# Antibody Fv replacements at a modeled COQ10 START domain interface

Target, a bacterial coenzyme Q-binding protein COQ10 START domain-containing protein: MYQLKRTQFIPADLKVCWDFFSNPNNLQKITPEYMRFQVLTTVPEKMYEGLMIGYTVRPVLGIKLNWLTEITHVQDQQFFVDEQRIGPYRIWHHEHHFKTVEGGVEMTDIVTYQLPLGFLGKLAHWLFVRKQLEQIFTHRFASVETLF

Starting antibody Fv: VH: DVQLQESGPSLVKPSQTLSLTCSVTGDSKRINAWSWIRKFPGNRLEYMGYVDNDGDTDYNPSLKSRISITRDTSKNQYYLDLNSVTTEDTATYYCANADGEYWGQGTLVTVSA VL: DIVLTQSPATLSVTPGNSVSLSCRASQSIDNLLHWYQQKSHESPRLLIKYASTLASGIPSRFRGRGRGTRFRLSINSVETEDFGMYFCQQVRSFPFTFGGGTKLEIK

Backbone model:
């Protein structure tokens, strides 16, 4: 069981931040291009508890992976949670927290995840999964810096 | 609202290529994948495949190298080509978005000598 | 491919009565199953997504339940416009296969 936590300051009003991140149509804008992120399902402009988002990514060697995400919790302008229903992880739980601070918003991402296959999952995490997640969140951080 | 409309021939001879067009009108910005589904005589539905916004496809293995789904974003259209048809390809063909919320009216294609 | 078996093939009902339709999957598909209605000369219409969530504009007399391999669609107090074909579709694994359908007809 692994956890990744990232915090980012965004110099914008809370509602502006919330409206951007709680709109599933913006996910591609903050995902690295090499991942070839493609939403397959019809998604609303405002997420709700129970929303299913289906998409594909190509993280390794152009191999297409199917991913289905459920939005499990939504507290307007405070946090939302997404969880994997279909995908490469045994556990994927991603919390998105938003807190008003002086001059803007503090956004915190907390990802709790577990790889399948026990020992083989631990080896895969050591070799490339942790590095790939770090690259994805580094790109996300940079993208957010340019959008705000 | 989004509207889908199939067009193409209603009669195709065996061994030829069946070519259909799906024309999309309305607010289609939220549709991310475009699929073809067919209904055989006897009410059996078959999911044929889809194309996504990048042009990547997935095809039903039962159709393998016979099927091609492509799109033209400038015309808001996507296409089905089914090669080497037989009378067993006689069906009503539908275009739909991949998660089934929007369907065309369907077009009957008969494969007959 | 995941096979979906629908039963009964035909169900006759008097309007006002309630019915239940069955769909069984050849392997577990969690709750990743949709229900469609198709009336004569019309396109399929999405009724229920992900086993239990009503699609937009669908009356609350329709209800879906199930998880794993066994799924049911219930219609409380059948209305005359409800007669037609009903199909289940699994969305767990491509290709997204359909059941053979249940015809709901007036008794």
């Amino acid at each position: 069981m692994y956890q990744l936590k990232r915090t980012q300051f965004i110099p914008a009003d809370l509602k502006v931040c919330w409206d951007f991140f709680s709109n599933p149509n913006n996910l591609q804008k903050i995902t690295p291009e090499y991942m070839r992120f493609q939403v397959l399902t019809t998604v609303p402009e405002k997420m709700y508890e129970g929303l299913m988002i289906g998409y594909t990514v190509r993280p390794v060697l152009g191999i297409k992976l199917n991913w289905l995400t459920e939005i499990t919790h939504v507290q307007d302008q405070q946090f939302f949670v997404d969880e994997q229903r279909i995908g490469p992880y045994r556990i994927w739980h991603h919390e998105h927290h938003f807190k008003t601070v002086e001059g803007g918003v503090e956004m915190t991402d907390i990802v709790t995840y577990q790889l399948p296959l026990g020992f083989l999952g631990k080896l895969a995490h050591w070799l490339f999964v942790r590095k790939q997640l770090e690259q994805i969140f580094t790109h996300r951080f940079a993208s957010v810096e340019t959008l705000f | 609202d989004v509207q889908l409309q199939e067009s193409g021939p209603s009669l195709v001879k065996p061994s030829q290529t069946l070519s259909l067009t799906c024309s999309v009108t309305g607010d289609s910005k939220r549709i991310n994948a475009w699929s073809w589904i067919r209904k055989f005589p006897g009410n059996r539905l078959e999911y044929m495949g889809y194309v996504d916004n990048d042009g990547d496809t997935d095809y039903n293995p039962s159709l393998k190298s016979r099927i091609s789904i492509t799109r033209d974003t400038s015309k808001n259209q996507y296409y089905l080509d089914l090669n080497s048809v037989t009378t067993e390809d006689t069906a009503t063909y539908y275009c739909a978005n991949a998660d089934g919320e929007y369907w065309g009216q369907g077009t009957l294609v008969t494969v007959s000598a | 491919d995941i096979v979906l078996t629908q039963s009964p093939a035909t169900l006759s009902v008097t309007p006002g009565n309630s019915v239940s339709l069955s769909c069984r999957a050849s392997q577990s598909i969690d709750n990743l199953l949709h229900w469609y209605q198709q009336k004569s000369h019309e396109s399929p219409r999405l009724l229920i997504k992900y086993a239990s969530t009503l699609a937009s504009g669908i009356p609350s007399r329709f209800r879906g339940r199930g998880r794993g391999t066994r799924f049911r669609l219930s219609i409380n107090s059948v209305e005359t416009e409800d007669f037609g074909m009903y199909f289940c579709q699994q969305v767990r694994s491509f290709p997204f296969t359909f059941g053979g359908g249940t015809k709901l007809e007036i008794k």

Numbering is sequential along each chain. The starting heavy chain binds, in the model, around the target's Q38–P44 loop and pairs aspartates with target R36, R58 and K64. The light chain covers target strand residues M52, L68, R85 and I86. All structures and binding outcomes are computed from modeled interfaces, not measured. Each candidate derives from, and is compared with, the best design so far, called the template.

## Heavy-chain A98F and D99E, light-chain L32F

Adding these replacements should make binding tighter. In CDR-H3, A98 only grazes target L40, whereas F98 packs against L40 and T41. E99 keeps the aspartate's hydrogen bonds to target T42 and adds packing there. Light-chain F32 retains target L68 and I86 and also reaches R85. Larger side chains plausibly fill the interface better, although their contributions are not separated. This candidate becomes the template.

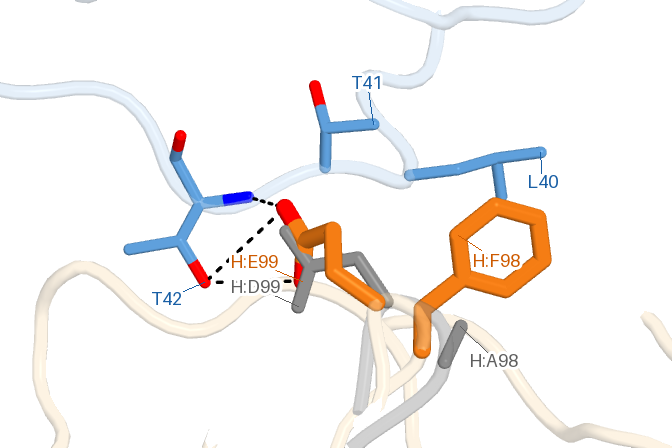
Heavy-chain D99E and A98F beside target L40, T41 and T42, with old side chains gray, new ones orange and target residues blue. Dashes in these pictures mark polar contacts in a single prediction; the discussion ignores those that don't recur across predictions.

## Heavy-chain I31W, N32D and E99T

Modeling places this candidate far below the template, with no reliable pose. In the template, I31 skims target T42, N32 hydrogen-bonds to the T41 backbone, and E99 bonds to T42. Added bulk, a new charge or shorter reach could each disturb this loop's fit.

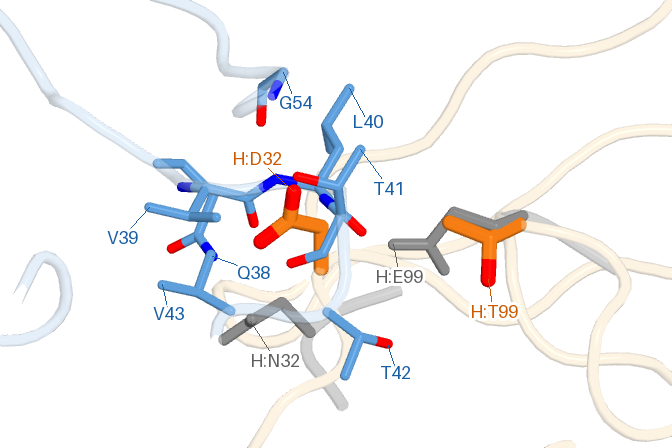
Heavy-chain N32D and E99T laid onto the template pose, near target Q38–V43 and G54.

## Light-chain V91A

Introduce V91A and the prediction is essentially no shift in binding. The CDR-L3 valine has no persistent target contact, and alanine only brushes target I86, suggesting that the position contributes little directly. The template is kept.

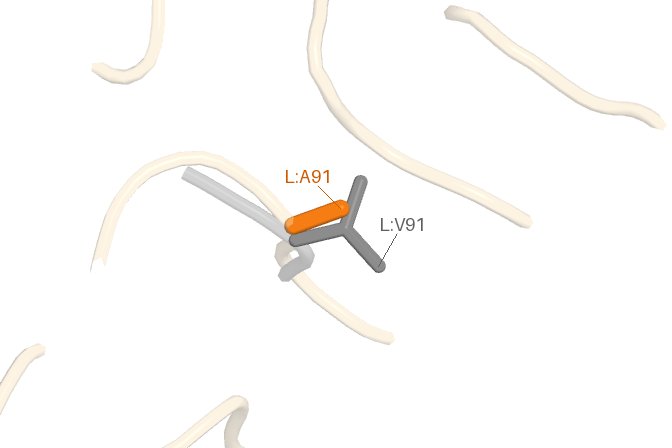
Light-chain V91A, with no target residue close enough to draw.

## Heavy-chain N32I and D54N, light-chain F32I

These replacements should make binding far weaker, and the model finds no dependable pose. Heavy-chain I32 lacks the amide that bonds to the target T41 backbone, while light-chain I32 offers less surface than phenylalanine to target L68, R85 and I86. Heavy-chain D54 has only marginal contact with target Q38. No single cause is isolated.

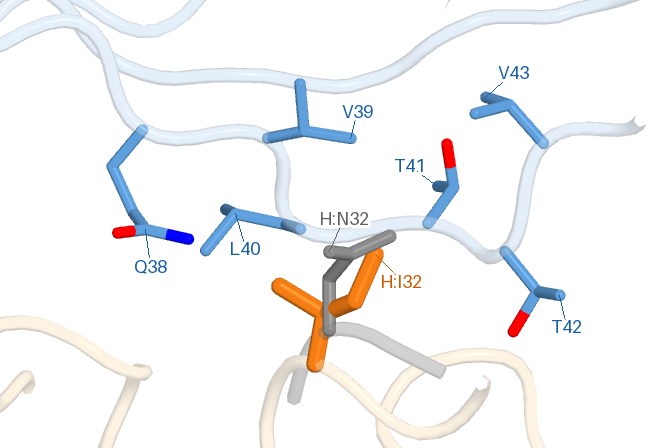
Heavy-chain N32I beside target Q38–V43.

## Heavy-chain N32Y and D56E, light-chain N31Y

The calculation places this candidate about level with the template, which is retained. Heavy-chain Y32 still packs against target V39 and L40 but trades the T41 backbone bond for one to N25. Heavy-chain E56 keeps the salt bridge to target R58 and exchanges K64 for R36. Light-chain Y31 preserves the hydrogen bond to target R85 and adds M52 packing, while neighboring D30 loses its R85 salt bridge. Gains and losses may cancel.

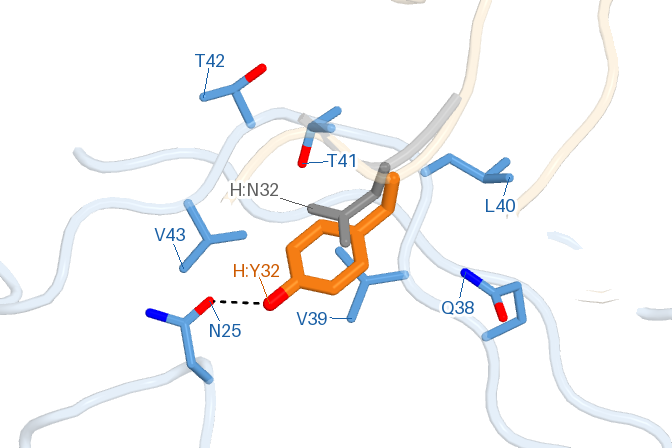
Heavy-chain N32Y beside target N25 and Q38–V43.

## Heavy-chain Y50F

With Y50F, binding is predicted to stay about the same. Either ring packs against target L40, so the hydroxyl at this CDR-H2 position appears dispensable, even though heavy-chain D56 loses its salt bridge to target K64. The template keeps tyrosine.

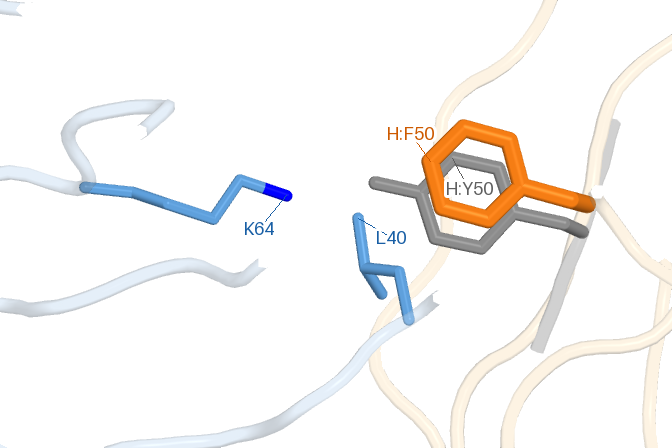
Heavy-chain Y50F beside target L40 and K64.

## Heavy-chain R30F and N53I, light-chain F32W

Adding this set should weaken binding greatly, and no reliable pose emerges. In the template, heavy-chain R30 rests against target T42 and N53 lies at the edge of Q38. Both become hydrophobic, while tryptophan may crowd the target L68, R85 and I86 surface that suits phenylalanine. These explanations remain conjectures.

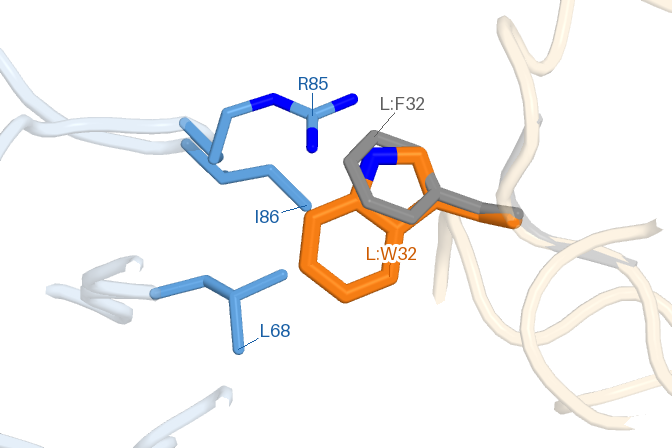
Light-chain F32W laid onto the template pose, near target L68, R85 and I86.

## Light-chain A55E

Modeling places A55E above the template, and it is carried forward. Neither side chain at this CDR-L2 position makes lasting target contact. Elsewhere, heavy-chain E101 gains a hydrogen bond to target T42, while E99 loses its side-chain bond and packing there and R30 loses its packing. The effect may be indirect; the contacts do not explain it.

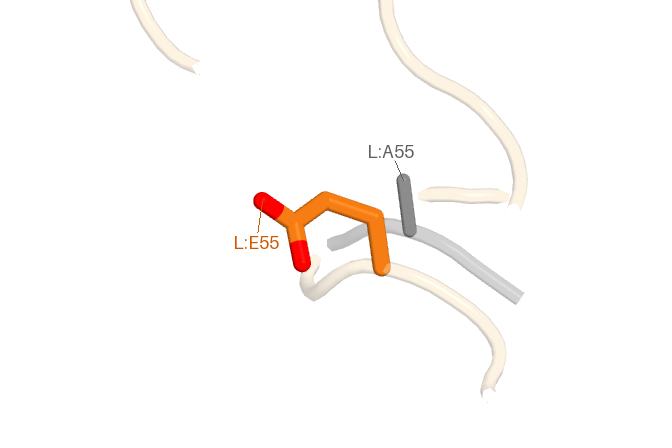
Light-chain A55E, with no target residue close enough to draw.

## Heavy-chain N32F and A33L, light-chain R92L

Introduce these replacements and the predicted result is a steep decline, without a dependable pose. Heavy-chain N32 and A33 both sit against target L40, so enlarging them together may crowd it. Phenylalanine also lacks the hydrogen-bonding group of asparagine or tyrosine. Light-chain R92 packs against target I86 in the template, and its replacement may contribute too.

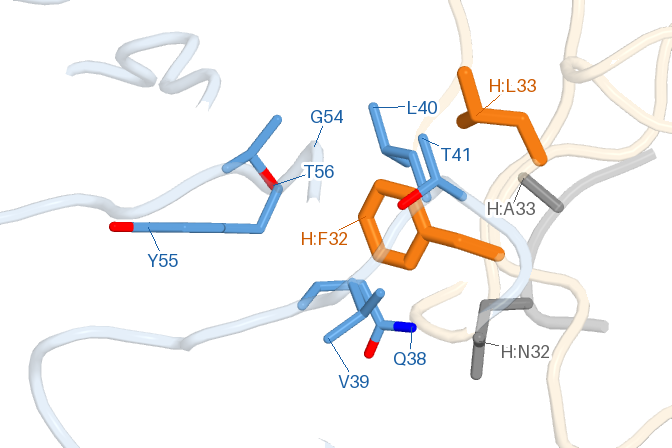
Heavy-chain N32F and A33L laid onto the template pose, near target Q38–T41 and G54–T56.

## Light-chain S93N

Adding S93N should make binding much the same. Neither small polar residue engages the target consistently from this CDR-L3 position, and the template is unchanged.

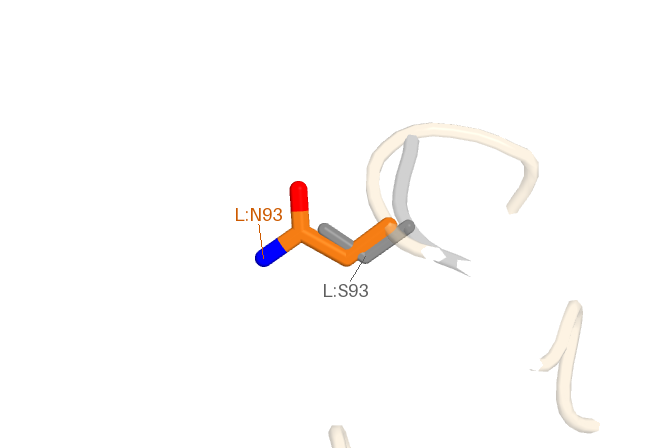
Light-chain S93N, with no target residue close enough to draw.

## Heavy-chain K29V, D52T and N97Y

The calculation places this candidate far below the template. V29 gives up a marginal contact with target E45, and T52 keeps Q38 but loses L40. Y97 replaces the bond to the target T42 side chain with backbone bonds along L40–T42 and packing on T41 and T42. Meanwhile, heavy-chain N32 shifts toward target Q38 and the V39 backbone, losing its usual packing and T41 bond. The tyrosine may win its contacts by displacing a better arrangement.

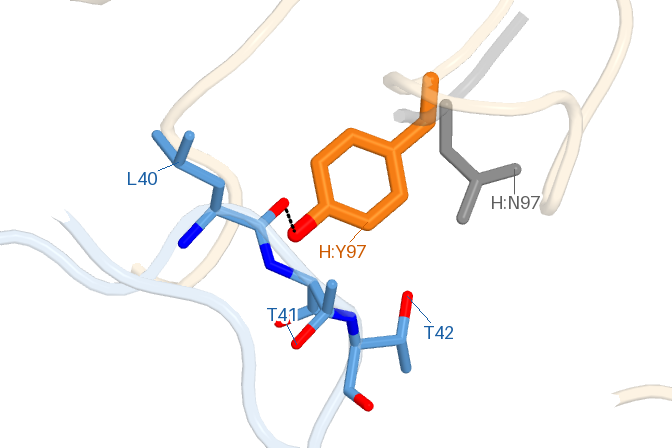
Heavy-chain N97Y beside target L40, T41 and T42.

## Light-chain R92E, S93N and P95L

Introduce these CDR-L3 replacements and predicted binding improves, giving a new template. E92 has less contact with target I86 than arginine, and positions 93 and 95 make no persistent contact before or after. However, light-chain F94 now packs against target L40, and heavy-chain E99 recovers its T42 contacts as E101 loses its bond. Removing proline may let the loop reposition F94. Since S93N alone is neutral, R92E, P95L or the combination is the likelier cause.

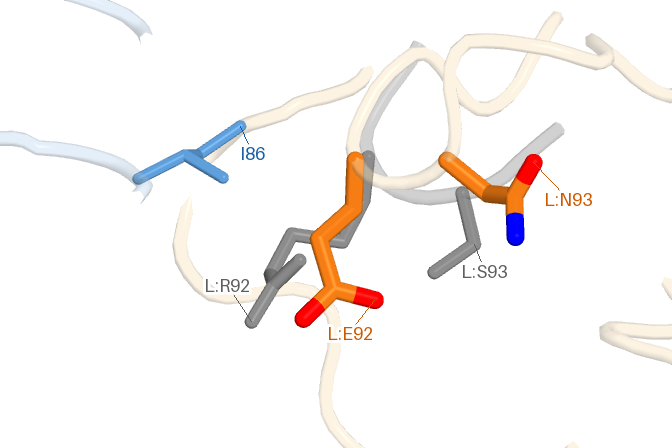
Light-chain R92E and S93N near target I86.

## Heavy-chain D58E and F98N, light-chain F32L

Adding this set should make binding much weaker. Heavy-chain E58 forms a salt bridge with target K64, which aspartate scarcely reaches. However, N98 loses the ring's packing on target L40 and T41, and light-chain L32 no longer reaches R85. Light-chain F94 also moves from target L40 to T56, and heavy-chain E101 takes over T42 contacts from E99. The salt bridge apparently cannot offset the lost aromatic packing.

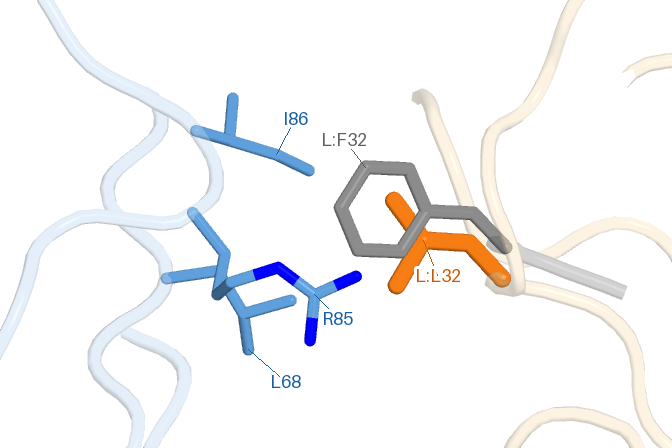
Light-chain F32L beside target L68, R85 and I86.

## Heavy-chain R30A and A33V, light-chain Y50F

Modeling places this candidate far below the template and yields no reliable pose. Heavy-chain R30 only skirts target T41–P44, whereas A33 sits against L40, where branched valine may not fit. Light-chain Y50 packs against target M52 and L68, and phenylalanine removes its hydroxyl. Crowding at position 33 would agree with the A33L candidate, but neither isolates it.

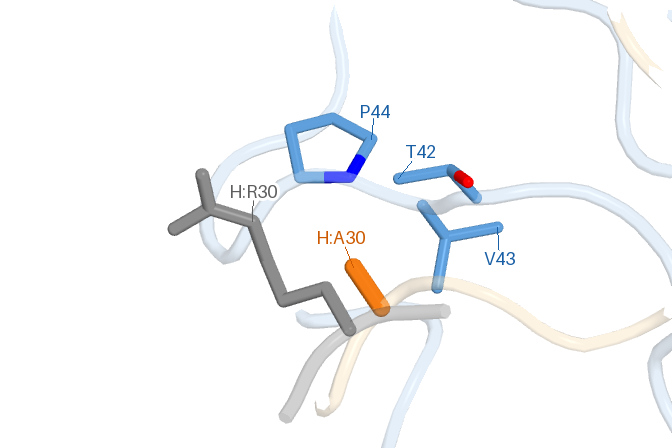
Heavy-chain R30A laid onto the template pose, near target T42, V43 and P44.

## Heavy-chain G100L

Introduce G100L and no appreciable shift in binding is expected. Although it adjoins E99 in CDR-H3, neither glycine nor leucine maintains target contact, so the added bulk seems tolerated but unused. Glycine is retained.

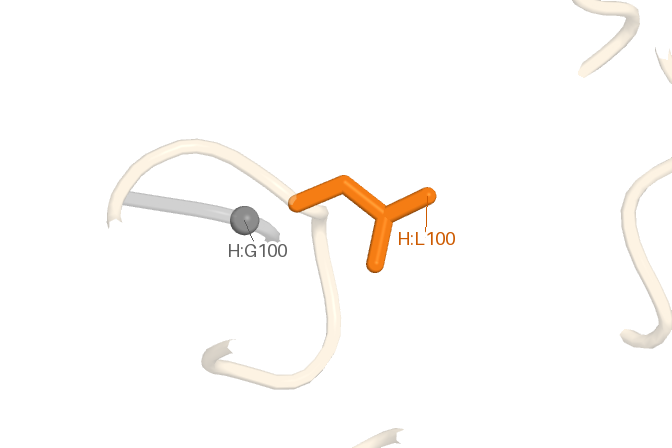
Heavy-chain G100L, with no target residue close enough to draw.

## Heavy-chain N32I

Adding N32I alone should make binding weaker. Isoleucine preserves packing on target V39 and L40 but cannot bond to the T41 backbone, and heavy-chain N97 also loses its bond to T42. Packing alone therefore seems insufficient at this CDR-H1 position. The earlier, tolerated tyrosine supplies an alternative hydrogen bond, albeit alongside other replacements. Asparagine is retained.

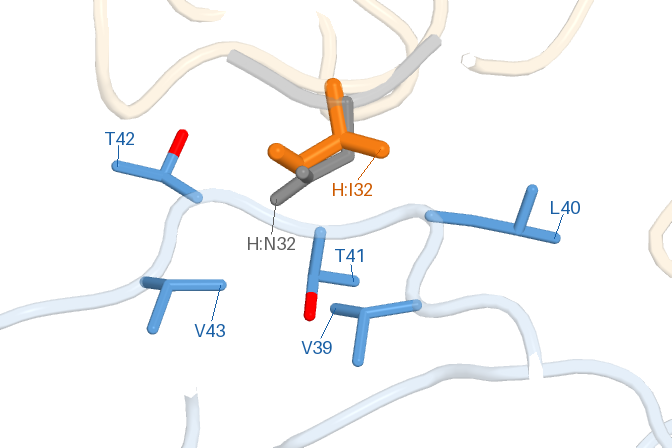
Heavy-chain N32I beside target V39–V43.

## Final design

The best design carries heavy-chain A98F and D99E with light-chain L32F, A55E, R92E, S93N and P95L. It is predicted to bind far better than the start, with a confidently modeled interface.

Final sequence: VH: DVQLQESGPSLVKPSQTLSLTCSVTGDSKRINAWSWIRKFPGNRLEYMGYVDNDGDTDYNPSLKSRISITRDTSKNQYYLDLNSVTTEDTATYYCANFEGEYWGQGTLVTVSA VL: DIVLTQSPATLSVTPGNSVSLSCRASQSIDNFLHWYQQKSHESPRLLIKYASTLESGIPSRFRGRGRGTRFRLSINSVETEDFGMYFCQQVENFLFTFGGGTKLEIK

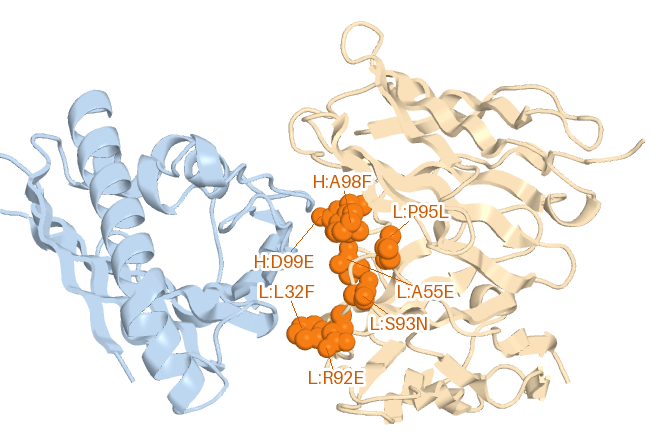
The final complex, with the target pale blue, the binder pale orange and side chains that differ from the start as orange spheres.

## What the predictions favor

The predictions favor nonpolar packing around target L40 combined with hydrogen bonds to T41 and T42. Aromatic rings at heavy-chain 50 and 98 and light-chain 94 surround L40, together with the small heavy-chain A33. Heavy-chain N32, N97 and E99 supply the polar bonds, with the most direct evidence at position 32.

On the target's strands, the favored design uses light-chain F32 against L68, R85 and I86, and light-chain Y50 against M52 and L68. Acidic or polar groups meet the basic target residues: light-chain D30 and N31 at R85, and heavy-chain D56 at R58 and K64. Positions without firm contact, such as light-chain 55, 92 and 95, may help indirectly.

The predictions disfavor purely hydrophobic side chains at heavy-chain 32. More tentatively, because these appear only in combinations, they disfavor enlarging heavy-chain 33 or 97, shrinking heavy-chain 98 or 99, and replacing light-chain F32. An added salt bridge or hydrogen bond is not expected to help when the fit around target L40–T42 is lost with it.